How does a small protein grip a surface made largely of loops, where exposed hydrophobic side chains sit among glycines and charged groups? That is the problem at this site on osmotin, a thaumatin-like protein from Pleurotus ostreatus. The binder is a 64-residue minibinder. All the structures here are models, and each statement about binding is a prediction drawn from them rather than a measurement.

The target, possibly one domain of the protein: MQFSLKLLAIAFAIFPSALADRTFVININNDCPSDVPLFINAAFDSIIPRGAGVTKTFPENFSGLIYSTANGGLGTGRLVTSAGFHLEDDYYYILKDETHFNMGVTVSPQAAAANGFCPKLSCETADCTGVFPLSQQPLSFPPPGDSPPAPPLAECPGANSGFTVTFCPTQAFPPDADI

The starting binder: MSLFEVLALVPGYIAFESEEDLKKGKKIAAKFAKENPDEKDKEKFIKKLKKELKKNGVKFMNLQ

Co-folded model of the target and the binder:
């Protein structure tokens, strides 16, 4: 008589809904002419061999910068071009130090561009546009709405679960390369 | 190793903490390349370079 209630409890998924939180997959490709160190939020992650990539998984509460210190960058995230993310709101951007351009960066969502959402972001030259300068690095983000955020902030809402970051999309370091 | 080879190698082992450290570190690395043109052992070269950087007060993170 008391044992029938325990069988019903087994039929219910006991897991809290918080275990279903979103994760994002970010592929980071090294198209530079050398091996490069990968940094995430001022922490060294790994060396990406020339012509290779690495896959990183992030919880949706990840907010920060992905970059390499090759060609005169600093581990602190100065003197680099960075891919920036605020995944909770599906936001992404490029952050460029206006004092030194160490390498080009692109950021592509997995989802296709549509209606001003999910654009590919690109900074391939020292005078590239559509980026945040380091002096104006975002510290807070607008709430998401029905329209895309104002450039240079980008948003890829809905079913998008990943991005591709490419270091050196031109397969070269800028002309102001280290000697 | 050549200067070009050394400058491509160093970022894989060393991340400098400031622009001053970077400039000073690159000068020291260039000197080591010039003094050791026939050194082929990358790990031995980097180990010696890191010692010289510390001796000169250059601040850096070890990457590998």
């Amino acid at each position: 008589m008391q044992f029938s209630l325990k069988l019903l409890a087994i039929a219910f998924a006991i897991f809290p809904s918080a275990l279903a939180d979103r994760t994002f997959v970010i592929n980071i490709n090294n198209d530079c002419p050398s091996d490069v160190p990968l940094f995430i939020n001022a922490a060294f992650d790994s060396i990406i061999p020339r012509g290779a990539g690495v896959t990183k998984t992030f919880p949706e509460n990840f907010s920060g910068l992905i970059y390499s210190t090759a060609n005169g960058g600093l581990g602190t995230g100065r003197l680099v071009t960075s891919a920036g993310f605020h995944l909770e709101d599906d936001y992404y951007y490029i952050l460029k130090d206006e004092t030194h351009f160490n390498m080009g960066v692109t950021v592509s969502p997995q989802a296709a561009a549509a209606n001003g959402f999910c654009p590919k972001l690109s900074c391939e030259t020292a005078d590239c546009t559509g980026v945040f300068p380091l002096s104006q690095q975002p510290l807070s983000f607008p709430p998401p709405g029905d329209s895309p955020p104002a450039p240079p902030l980008a948003e890829c809402p809905g079913a998008n679960s990943g991005f591709t970051v490419t270091f050196c999309p031109t397969q070269a370091f800028p002309p102001d390369a280290d000697i | 190793m050549s200067l070009f080879e050394v400058l491509a190698l160093v970022p894989g082992y060393i991340a400098f903490e400031s622009e001053e450290d970077l400039k000073k570190g690159k000068k020291i690395a260039a000197k080591f390349a010039k003094e050791n043109p026939d050194e082929k052992d990358k790990e031995k070269f980097i180990k010696k370079l890191k010692k010289e950087l510390k001796k000169n007060g250059v601040k850096f993170m070890n990457l590998q």

Every mutation is in the binder, and each variant is compared with the parent sequence, the best design up to that point.

## Variant 1: two phenylalanines

L3F changes a first-helix leucine that grazes target Ile179, and L63F changes a loop leucine resting on target Pro37, Phe39 and Phe44. Predicted affinity is much lower, and the binder has no reliable placement. A rigid ring may fit poorly where Leu63 sits, though either mutation could be responsible.

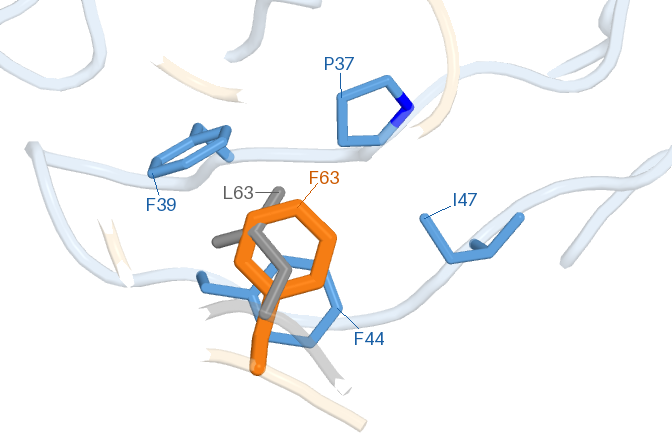
L63F beside target Pro37, Phe39, Phe44 and Ile47, with the old side chain gray, the new one orange and target residues blue. Only one of the repeated predictions is pictured each time, with dashes for its possible hydrogen bonds; the discussion ignores those that don't recur across predictions.

## Variant 2: into the second helix

E17Q, E19G and L22Y come together. Glu17 brushes target Leu74 and Thr76, Glu19 lies against target Leu79, and Leu22 covers target Gly72 and Leu74. Computed binding goes down sharply. Gln17 and Gly19 make only glancing contacts, and Tyr22 keeps Gly72 but loses Leu74. Thinner packing on both target leucines is a plausible cause.

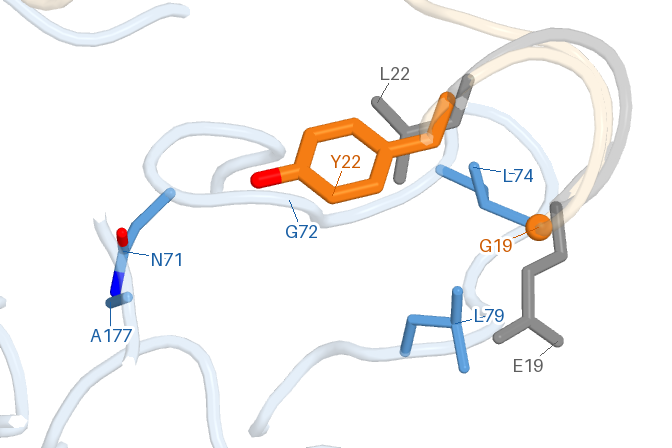
L22Y and E19G near target Gly72, Leu74 and Leu79.

## Variant 3: three longer side chains

P11K replaces a proline nestled against target Ala70, while S18R and K26M replace residues that skim target Leu74 and Ile179, respectively. The trio is predicted to destabilize the complex severely. No dependable bound arrangement emerges, so one can only suspect that a long, charged lysine suits the spot beside Ala70 poorly.

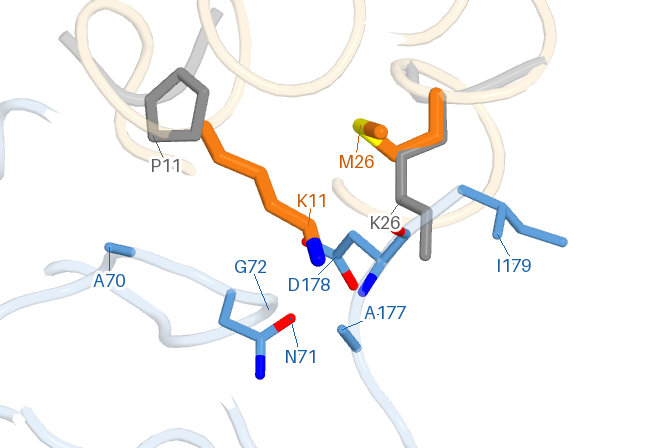
P11K and K26M laid onto the parent's pose, near target Ala70, Asp178 and Ile179.

## Variant 4: the loop between helices

A15N alters an alanine that sits on target Phe39, and F16I alters its neighbor, which lightly touches target Leu74 and Gly75. Predicted affinity is far lower. Asn15 keeps Phe39 and hydrogen-bonds to the Gly75 backbone, while binder Pro11 reaches target Pro37 and binder Glu19 pairs with target Arg78. However, binder Met61 loses Phe39 and binder Leu63 loses Pro37. The gains apparently cannot pay for that lost hydrophobic contact.

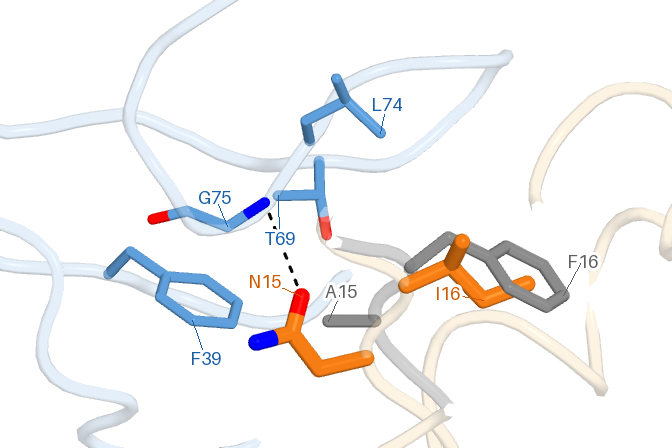
A15N and F16I with target Phe39, Leu74 and Gly75.

## Variant 5: two branches and a charge swap

This variant combines E17T, L22V and K26E. In the parent, Glu17 grazes target Leu74 and Thr76, Leu22 rests on target Gly72 and Leu74, and Lys26 just reaches target Ile179. Computed binding drops steeply. Thr17 now packs against Thr76 and Val22 keeps both partners, so the contacts alone do not explain it. Glu26, which only brushes Gly72, may be repelled by the target's acidic Asp176 and Asp178.

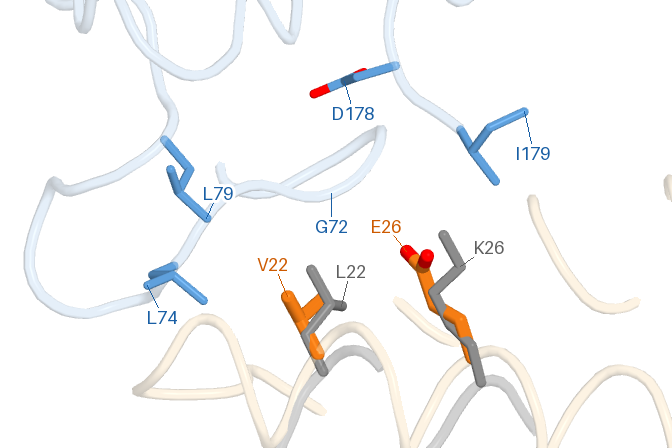
L22V and K26E near target Gly72, Leu74, Asp178 and Ile179.

## Variant 6: rings for leucines

L22F and L63F replace the leucine on target Gly72 and Leu74 and the one on target Pro37, Phe39 and Phe44. The pair is predicted to destabilize the complex greatly, and the model cannot settle on a binding position. Both side chains remain hydrophobic, which suggests that shape matters at one or both sites.

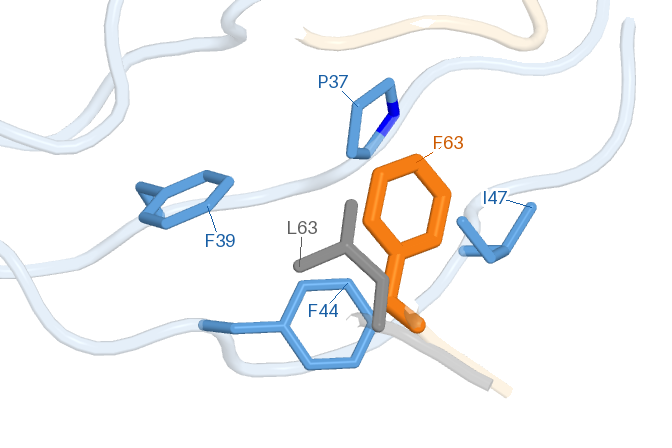
L63F against target Pro37, Phe39, Phe44 and Ile47.

## Variant 7: positions 15 and 16

A15I enlarges the alanine on target Phe39, and F16K puts a charge in place of the ring that skims target Leu74 and Gly75. Predicted affinity is much lower, with no trustworthy pose to inspect. Position 15 may have little spare room, or the loop may need Phe16 to hold its shape. Either would also fit variant 4.

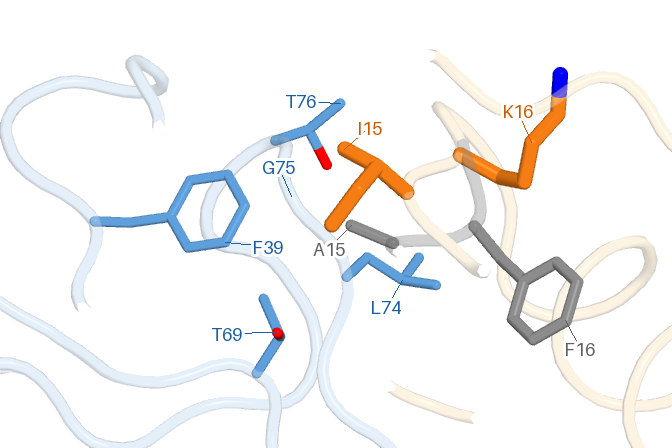
A15I and F16K laid onto the parent's pose, near target Phe39, Leu74 and Gly75.

## Variant 8: a glutamate and a threonine

F4E changes a first-helix residue with no steady target contact, and S18T adds a methyl group to a loop serine that brushes target Leu74. Computed binding goes up, and both mutations enter the parent sequence. Glu4 makes no lasting contact and Thr18 still only grazes Leu74, so the contacts leave the gain unexplained.

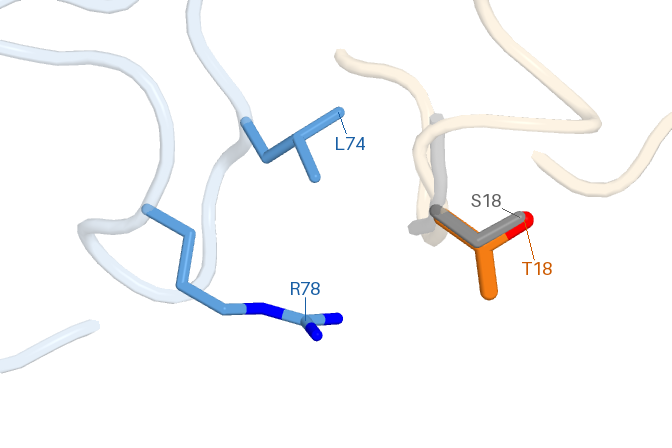
S18T beside target Leu74 and Arg78.

## Variant 9: both ends of the chain

The mutations are M1P, A8K and M61L. Met1 has no consistent partner, Ala8 lightly touches target Ser34, and Met61 lies on target Phe39. Together they are predicted to stabilize the complex, and all three are carried forward.

Pro1 remains without a partner, Lys8 extends along target Pro33 and Ser34, and Leu61 holds Phe39, although binder Leu63 loses its contact with that ring. Lysine's long carbon chain may supply packing that alanine cannot, and leucine is less floppy than methionine, but the credit cannot be divided.

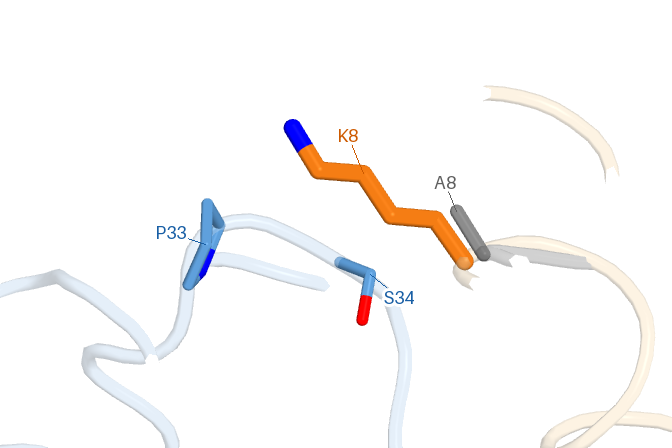
A8K alongside target Pro33 and Ser34.

## Variant 10: trading polar and nonpolar

E19T, K26L and L63Q change the glutamate on target Leu79, the lysine skimming target Ile179, and the leucine that now meets target Pro37, Phe44 and Ile47. Predicted affinity is far lower.

Leu26 packs against Ile179, but Thr19 only grazes Leu74 and Leu79, and Gln63 has no steady contact. The binder shifts: its Tyr13 reaches target Asp35 and Ile47 and its Leu61 reaches target Gly75, while its Lys8 and Pro11 leave target Ser34 and Ala70. A polar amide may be unable to anchor the tail on a hydrophobic patch.

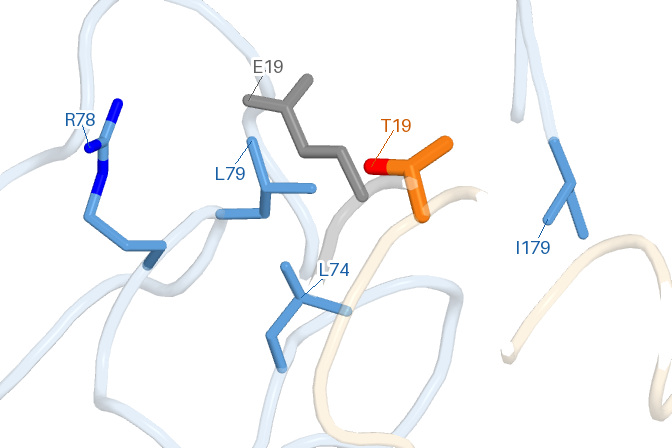
E19T near target Leu74, Arg78 and Leu79.

## Variant 11: one larger, one smaller

E19W puts a bulky ring in place of the glutamate on target Leu79, and L63V shortens the leucine on target Pro37, Phe44 and Ile47. Computed binding falls a long way, and the binder's position becomes uncertain. Tryptophan could crowd its site, or valine could be too short to span the patch.

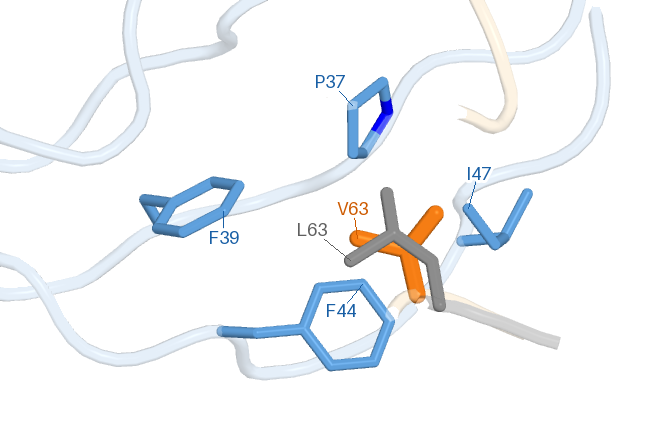
L63V with target Pro37, Phe39, Phe44 and Ile47.

## Variant 12: similar size, different shape

L22M replaces the leucine on target Gly72 and Leu74, and L63I replaces the one on target Pro37, Phe44 and Ile47. These conservative changes are predicted to destabilize the complex badly, leaving no credible pose. Size and hydrophobicity hardly change, so leucine's particular branching probably matters in at least one place.

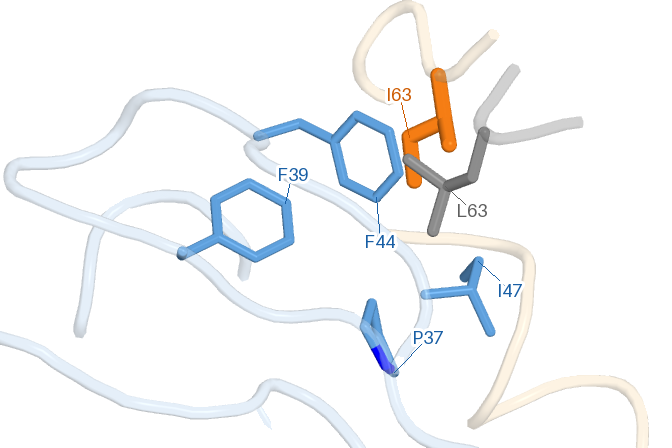
L63I with target Pro37, Phe39, Phe44 and Ile47.

## Variant 13: two valines

G12V adds a side chain where the first helix only just meets target Ile47, and A30V changes a second-helix residue with no steady target contact. Predicted affinity is higher, and this becomes the parent sequence.

Val12 packs against target Asp35 and Ile47, binder Leu63 regains target Phe39, and Val30 still has no partner. Filling the space that glycine leaves is the likeliest explanation, though Val30 could help within the binder's fold.

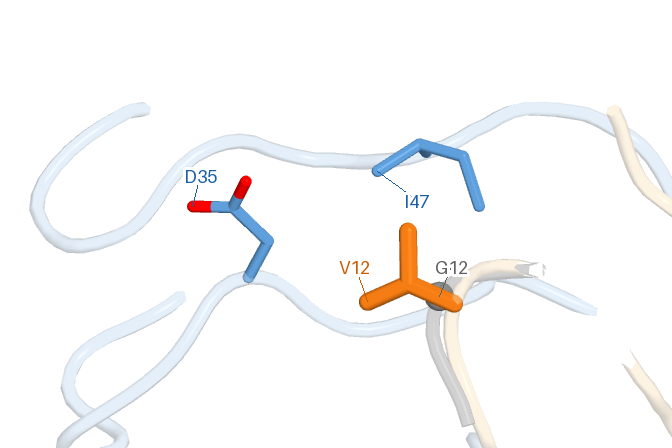
G12V beside target Asp35 and Ile47.

## Variant 14: along the first helix

K8M removes the charge from the residue lying on target Ser34, and P11S replaces the proline on target Ala70. Computed binding goes down heavily. Met8 merely brushes Ser34, Ser11 trades the Ala70 packing for a hydrogen bond to the target's Asn71 backbone, and binder Gln64 loses a contact with target Ile47. One hydrogen bond seems a poor exchange for these close fits.

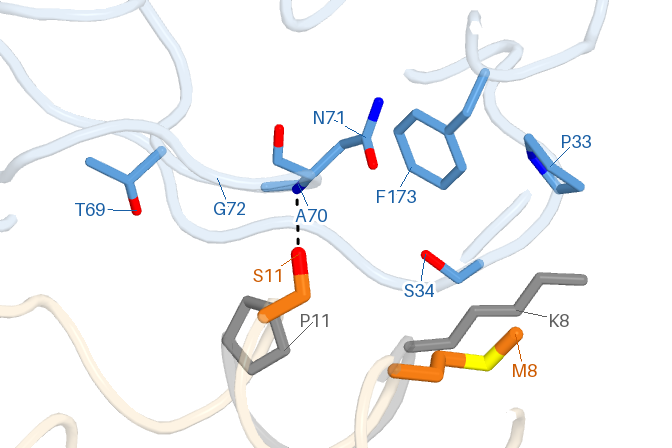
P11S and K8M near target Ser34, Ala70 and Asn71.

## Variant 15: helix, loop and tail

K8R, F16M and L61Y arrive together. In the parent, Lys8 rests on target Ser34, Phe16 makes a backbone-to-backbone hydrogen bond with target Gly75, and Leu61 sits on target Phe39. Predicted affinity is much lower.

Tyr61 packs against Phe39 and Gly75 and hydrogen-bonds to the target's Thr76 backbone, but the pose shifts. Arg8 has no stable partner, Met16 lacks the backbone bond, and binder Leu63 and Gln64 lose target Pro37 and Ile47. Accommodating tyrosine may pull the other contacts out of line.

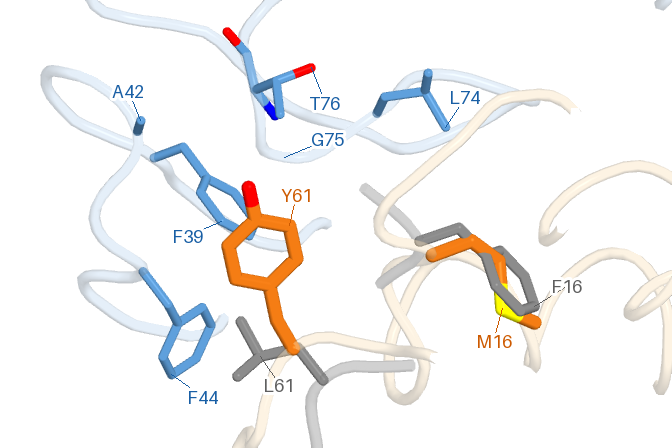
L61Y and F16M near target Phe39, Gly75 and Thr76.

## Variant 16: two arginines and an isoleucine

V12R, E17R and L61I replace the valine on target Asp35 and Ile47, the glutamate now resting on target Thr76, and the leucine on target Phe39. The set is predicted to destabilize the complex strongly.

Arg17 and Ile61 keep their partners, and Arg12 forms a salt bridge with Asp35 but gives up Ile47, as does binder Gln64. Binder Val10 and Pro11 gain target Ile179, while binder Lys26 swaps the parent's salt bridge to target Asp176 for packing on target Asp178. Uncovering Ile47 may cost more than the new charge pair returns.

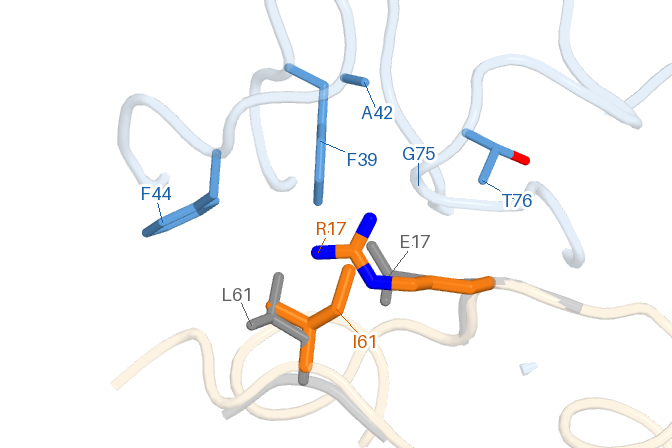
E17R and L61I near target Phe39 and Thr76.

## Variant 17: a glycine and a methionine

V12G removes the side chain on target Asp35 and Ile47. E19M replaces a glutamate that lies on target Leu79 and, in this parent, forms a salt bridge with target Arg78. Computed binding goes down. Gly12 only grazes Ile47, and Met19 packs against Leu79 and Ile179 but cannot pair with Arg78. The result fits a useful role for Val12, though the lost salt bridge could contribute too.

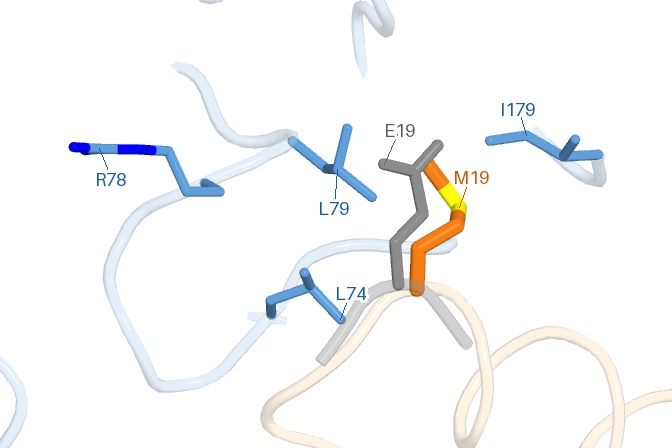
E19M near target Arg78, Leu79 and Ile179.

## What this target wants

The best design is variant 13, which carries M1P, F4E, A8K, G12V, S18T, A30V and M61L. Its predicted affinity is far higher than the starting binder's, and its interface is modeled with confidence.

Its sequence: PSLEEVLKLVPVYIAFETEEDLKKGKKIAVKFAKENPDEKDKEKFIKKLKKELKKNGVKFLNLQ

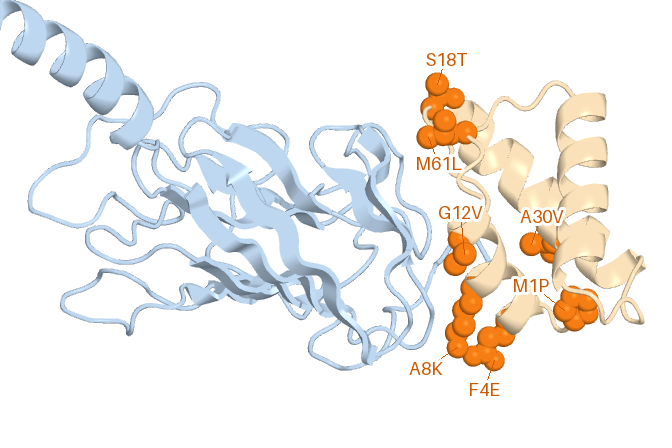
The whole complex, with the target pale blue, the binder pale orange and side chains that differ from the start as orange spheres.

The predictions favor compact nonpolar side chains over the target's strands: binder Leu63 on Pro37, Phe39 and Phe44, binder Leu61 and Ala15 on Phe39, and binder Val12 on Ile47, which the binder's Gln64 also touches. Against the target's loops, they favor binder Leu22 on Gly72 and Leu74, binder Pro11 on Ala70 and binder Lys8 along Ser34. Binder Leu7 and Glu17 add packing on target Ile179 and Thr76.

Polar contacts complete the modeled interface. The backbone of binder Phe16 bonds to target Gly75, binder Glu19 pairs with target Arg78 while lying on target Leu79, and binder Lys26 pairs with target Asp176.

The predictions argue against replacing binder Leu22 or Leu63, even with close relatives, against removing the charges at positions 19 and 26, and against giving up hydrophobic packing for a new hydrogen bond or salt bridge. Because every variant combines mutations, these preferences are inferred from patterns, and none is established for a single residue alone.